# Swapping residues in a nanobody aimed at a HypC-family chaperone

The target is a HypC/HybG/HupF family hydrogenase formation chaperone from Pseudomonadota, and the site on it is mostly loop.

Target sequence: MCIGIPMQVIEQRDLMALCRGRGREEMVNTMLIGPQEPGTWILNFIGSAREVLSEAEAKQTNDALDALEQIMNSDGEVDVDTYFADLADPNRKPGSFPGDQG

Starting nanobody (VHH, 121 residues): QWQLVESGGGLVQAGGSLRLSCTASGFPVSSYWMAWYRQTAGNEREWVAFINSKGKINYAKSVKGRFTISRDNAKNTVYLQMNSLKPEDTAVYYCATARLDYSTGEVPAYWGQGTPVTVSS

The site comprises target Gln12 on a strand, plus Asp14, Leu15 and the stretch from Met31 to Glu37 in loops. Numbering runs sequentially along each chain and follows no antibody scheme.

Every structure and outcome here is a computational prediction, and none comes from an assay. Each round makes one swap in the incumbent, meaning the best nanobody so far.

## Round 1: P108S

Think of P108S as a large upgrade to predicted binding. Proline and serine both only graze target Met31 from this CDR3 position, so the contacts don't explain the gain. The loop may prefer a small residue without proline's backbone constraint. Ser108 is carried forward.

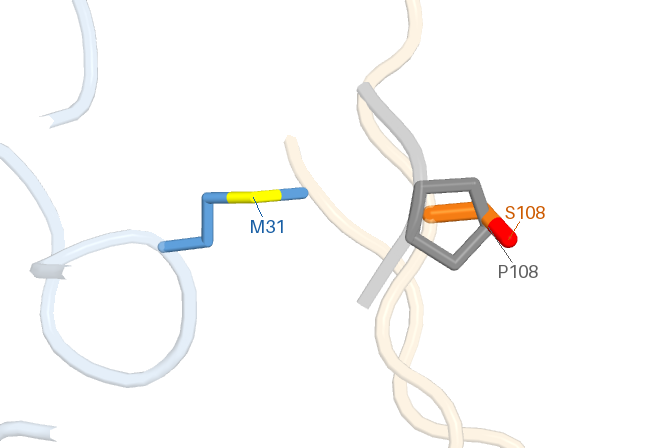
P108S beside target Met31, with the old side chain gray, the new one orange and the target blue. Here and below, any dashes link polar atoms that lie close in one sampled model; the discussion ignores those that don't recur across predictions.

## Round 2: F50Y

Honestly, the F50Y mutant looks like a big step backward in the predictions. In CDR2, Phe50 rests against target Gly34 and Pro35. Tyrosine keeps those contacts and adds a hydrogen bond to the backbone of target Ile33, but the pose shifts. Making room for the hydroxyl probably costs more than the bond returns, and Phe50 stays.

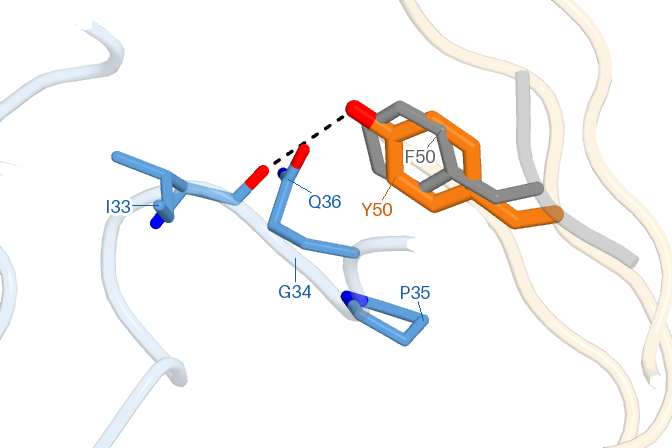
F50Y with target Ile33, Gly34, Pro35 and Gln36.

## Round 3: S108F

S108F, when placed in the incumbent, shifts predicted binding unfavorably. Phenylalanine makes the same glancing contact with target Met31 as serine, so it seems to add hydrophobic bulk without useful packing. The binder keeps Ser108.

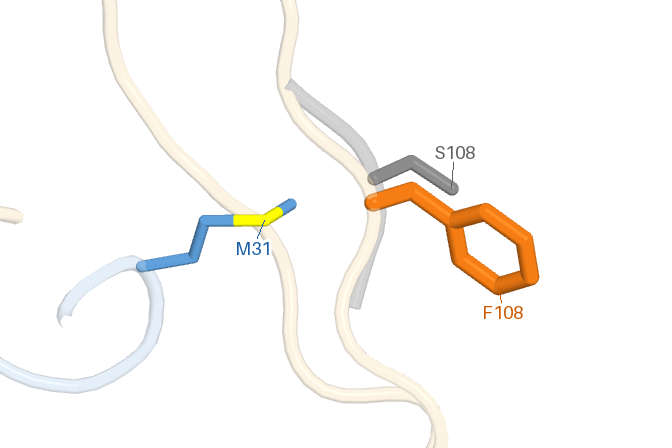
S108F beside target Met31.

## Round 4: A98G

Think of A98G as a major downgrade to modelled binding. Ala98 in CDR3 sits against target Met31, which glycine hardly reaches. Binder Trp33 gains a hydrogen bond to the backbone of target Leu32, but that doesn't compensate. The methyl group likely fills a small space and may also steady the loop, so Ala98 stays.

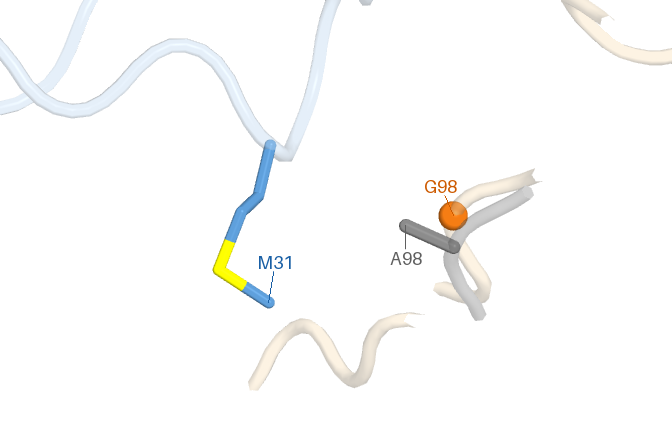
A98G beside target Met31.

## Round 5: A98I

The A98I mutant honestly looks like a severe computed setback. Where alanine fits against target Met31, isoleucine leaves the nanobody with no reliable placement. There are no new contacts to interpret, though a branched side chain may simply be too large here. The swap is dropped.

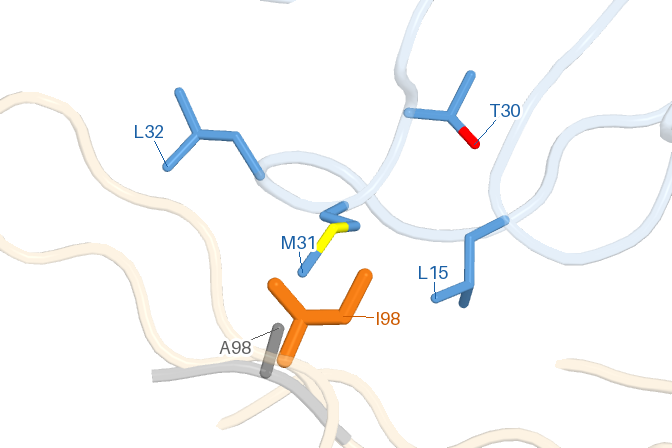
A98I laid onto the earlier design's pose, with target Leu15, Thr30, Met31 and Leu32.

## Round 6: F50W

Placed in the incumbent, F50W shifts expected binding sharply for the worse. Phenylalanine lies against target Gly34 and Pro35, whereas the tryptophan variant has no trustworthy pose. Taken with tyrosine, this suggests that binder position 50 has no room for a larger side chain. The incumbent stands.

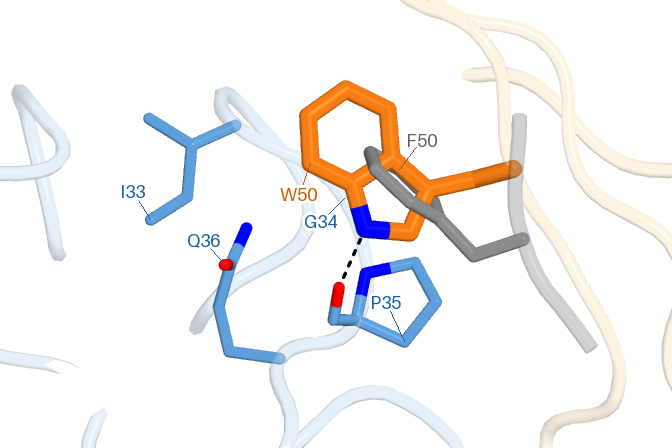
F50W with target Ile33, Gly34, Pro35 and Gln36.

## Round 7: A109W

Think of A109W as a steep downgrade to predicted binding. Ala109 in CDR3 just brushes target Leu15 and Met31, and with tryptophan the docking becomes uncertain. Those neighbors are hydrophobic, but an indole is probably more than the gap can hold. Alanine remains.

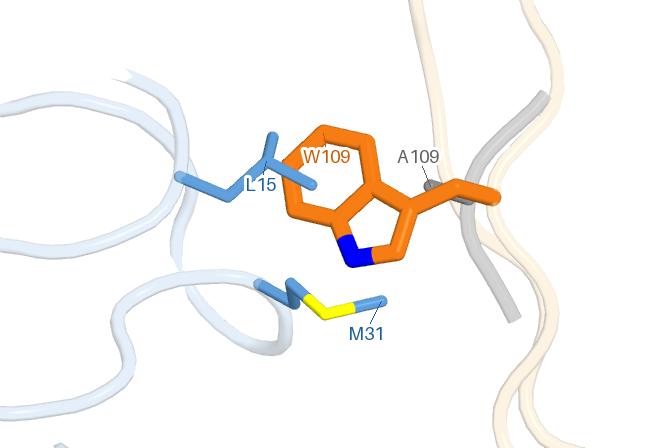
A109W laid onto the earlier design's pose, with target Leu15 and Met31.

## Round 8: S31N

Honestly, the S31N mutant looks like a wash in the modelling. Neither serine nor asparagine at this CDR1 position keeps a consistent contact with the target, which fits a neutral exchange of small polar residues. The binder keeps Ser31.

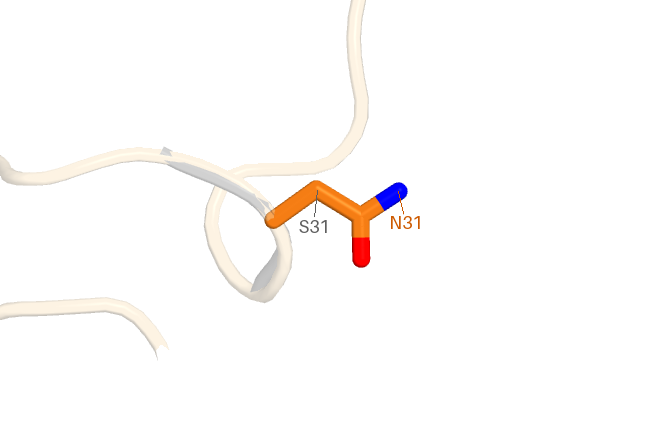
S31N with the old binder laid onto the new pose and no target residue close enough to draw.

## Round 9: R99D

R99D, when placed in the incumbent, weakens predicted binding. This CDR3 position has no lasting target contact before or after, so the contacts offer no explanation. Reversing the charge might disturb the loop's shape or longer-range electrostatics. Arginine stays.

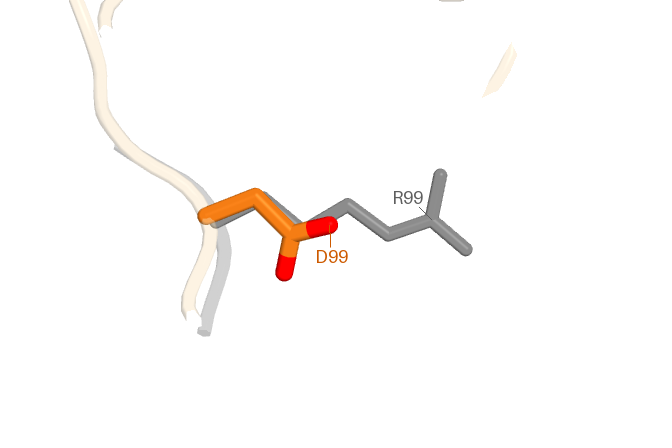
R99D, with no target residue near enough to show.

## Round 10: A98E

Think of A98E as a large downgrade to computed binding. Alanine's contact with target Met31 gives way to a complex with no dependable pose, and a carboxylate would be a poor match for that nonpolar neighbor. With glycine and isoleucine also losing, binder position 98 appears to need a small, nonpolar side chain, and it keeps alanine.

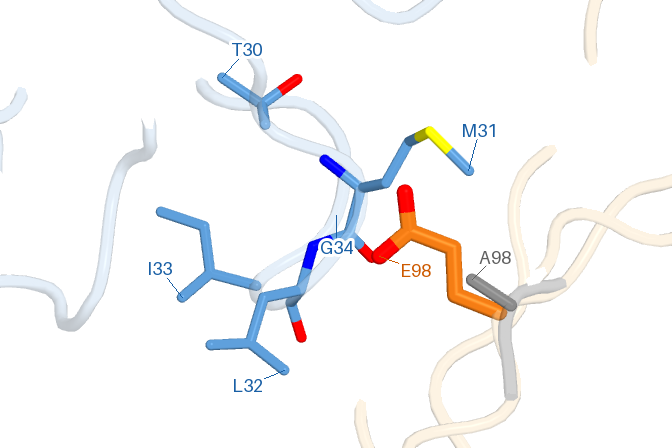
A98E laid onto the earlier design's pose, with target Thr30 through Gly34.

## Round 11: K56W

Frankly, the K56W mutant looks like a long step backward for predicted binding. Lys56 in CDR2 only skims target Val52, while tryptophan leans on target Pro35, Gln36 and Glu37 in a shifted pose.

Elsewhere, binder Ala35 loses its contact with target Pro35. Target Asp14 also loses both its backbone hydrogen bond from binder Tyr37 and its salt bridge with binder Arg45. The new packing apparently pulls the nanobody off more valuable anchors, and Lys56 stays.

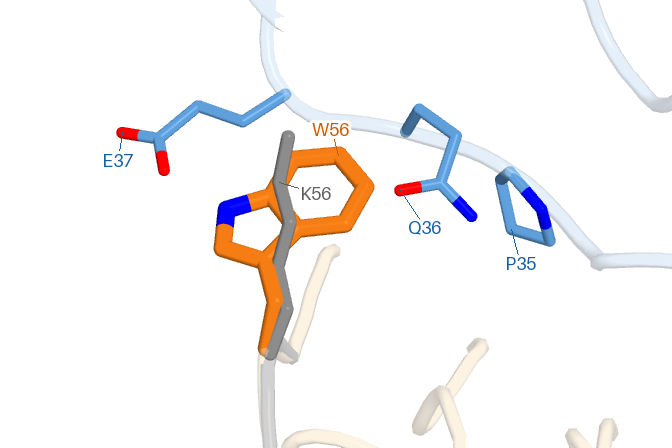
K56W with the old binder laid onto the new pose, beside target Pro35, Gln36 and Glu37.

## Round 12: A109V

A109V, when placed in the incumbent, leaves modelled binding about where it was. Valine turns alanine's faint touch on target Leu15 and Met31 into real packing, and binder Trp33 gains a hydrogen bond to the backbone of target Leu32. However, binder Ala98 stops packing against Met31, so the changes may cancel. Valine is tolerated where tryptophan is not, but it isn't carried forward.

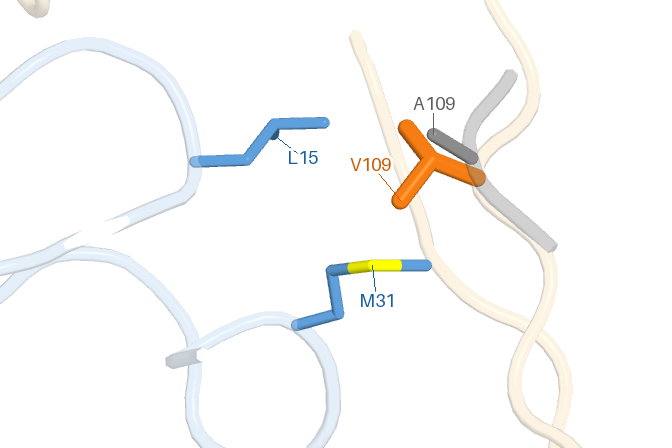
A109V with target Leu15 and Met31.

## Round 13: N58Y

Think of N58Y as a downgrade to expected binding. Asn58 in CDR2 contacts target Glu37, and tyrosine extends that to target Gln36. Binder Trp33 again gains its bond to the target's Leu32 backbone. The added contacts don't account for the loss, though the ring may sit awkwardly against this polar stretch. Asparagine remains.

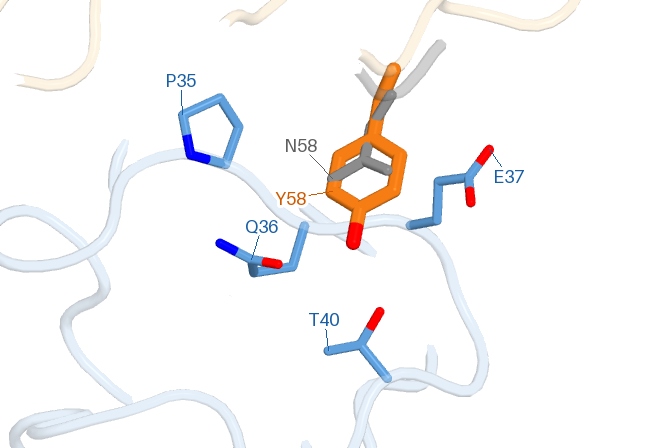
N58Y with target Pro35, Gln36, Glu37 and Thr40.

## Round 14: L100H

Honestly, the L100H mutant looks like a predicted draw. Both side chains rest on target Leu32 from CDR3, suggesting that this contact doesn't demand a purely aliphatic partner. The incumbent keeps leucine.

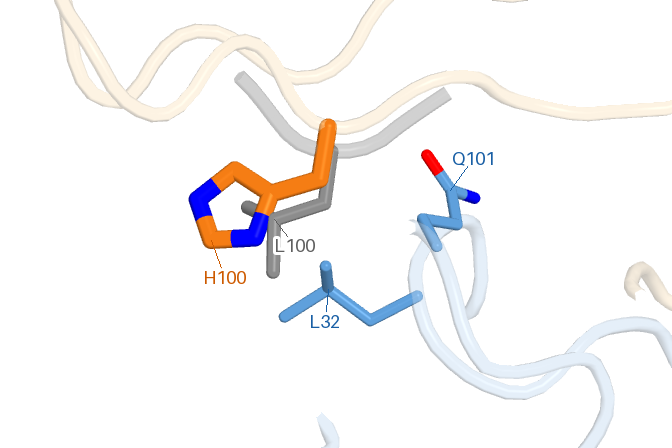
L100H with the old binder laid onto the new pose, beside target Leu32 and Gln101.

## Round 15: Y59K

Y59K, when placed in the incumbent, shifts predicted binding favorably. This CDR2 position hydrogen-bonds through its own backbone to target Glu37 with either side chain. The change comes next door, where binder Asn58 gains hydrogen bonds to target Gln36 and the backbone of target Pro35. Lysine may help this segment settle, and its positive charge could suit the acidic Glu37, though no salt bridge from it appears. Lys59 joins Ser108 in the incumbent.

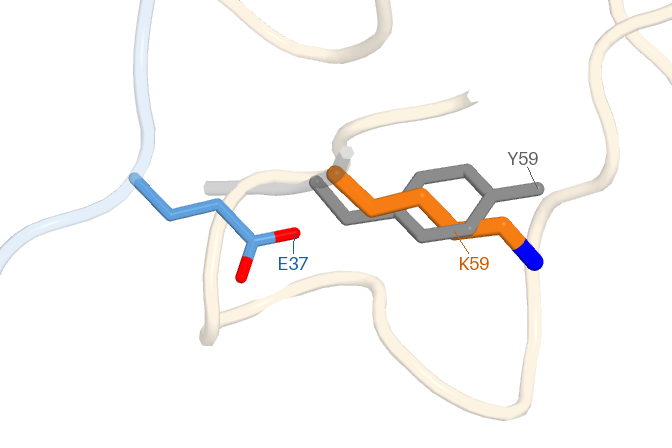
Y59K beside target Glu37.

## Round 16: N58G

Think of N58G as a neutral swap for computed binding. Glycine gives up the hydrogen bonds to target Pro35 and Gln36 and scarcely meets target Glu37, while binder Phe50 loses contact with target Gly34. Those bonds therefore seem to add little net benefit, which cautions against crediting them for the previous gain. Asn58 stays.

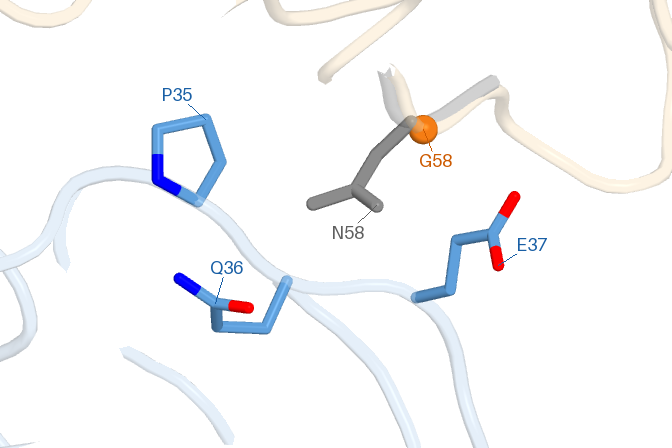
N58G with target Pro35, Gln36 and Glu37.

## Round 17: F50M

Honestly, the F50M mutant looks like an improvement in predicted binding. Methionine keeps phenylalanine's packing against target Pro35 and lets go of target Gly34. Since both larger aromatics fare badly, a slimmer, flexible hydrophobic chain plausibly fits this loop with less strain. Met50 is carried forward.

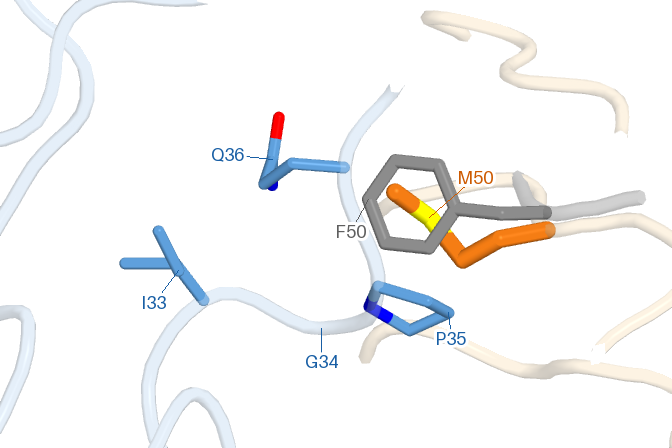
F50M with target Ile33, Gly34, Pro35 and Gln36.

## Round 18: N58G

N58G, placed in the incumbent that now carries Met50, leaves expected binding essentially unchanged. Again the hydrogen bonds to target Pro35 and Gln36 disappear, and only a light touch on target Glu37 remains. The asparagine side chain looks dispensable in both backgrounds, but with no gain from removing it, the incumbent stands.

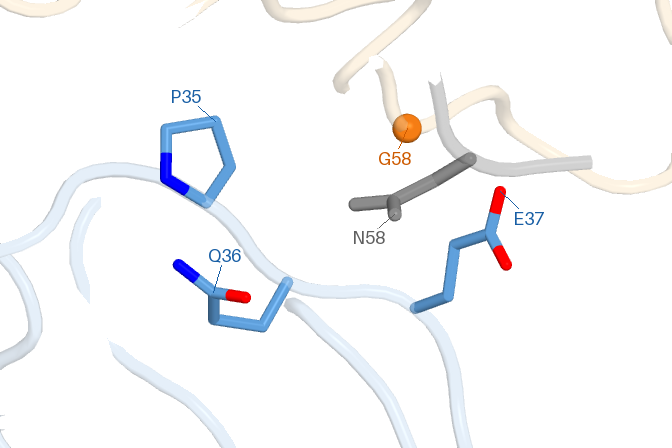
N58G beside target Pro35, Gln36 and Glu37.

## What this target wants from a binder

The best design combines P108S, Y59K and F50M. Its interface is confidently modelled, and it is predicted to bind far better than the starting nanobody.

Final sequence: QWQLVESGGGLVQAGGSLRLSCTASGFPVSSYWMAWYRQTAGNEREWVAMINSKGKINKAKSVKGRFTISRDNAKNTVYLQMNSLKPEDTAVYYCATARLDYSTGEVSAYWGQGTPVTVSS

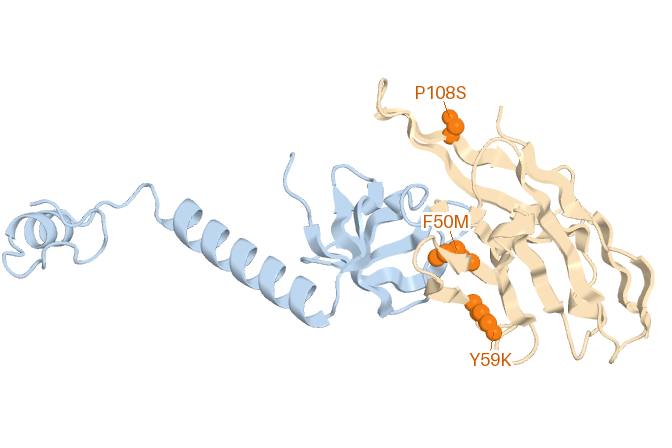
The whole final complex, with the target pale blue, the binder pale orange and side chains that differ from the start as orange spheres.

The predictions favor hydrophobic cover over the target's Met31 to Pro35 stretch. Binder Trp33 spans it and hydrogen-bonds to the Met31 backbone, while binder Ala35, Trp47 and Met50 gather around Pro35. From CDR3, Ala98, Leu100 and Val107 cover target Met31 and Leu32 between them, and framework Trp111 meets target Leu15.

The target's acidic residues take polar and positive partners: binder Tyr37 and Arg45 for Asp14, and binder Lys64 and the Lys59 backbone for Glu37. Trp33, Ala35, Val107 and the framework residues are never swapped, so their importance is inferred from the modelled contacts.

At the binder positions tested, the predictions favor alanine at 98, serine at 108, flexible methionine at 50 and lysine at 59. They tolerate asparagine at 31, glycine at 58, histidine at 100 and valine at 109. They disfavor added aromatic bulk at 50, 56, 58, 108 and 109, aspartate at 99, and every replacement tried for Ala98. On this surface, they reward a comfortable fit that preserves the pose more than they reward extra contacts.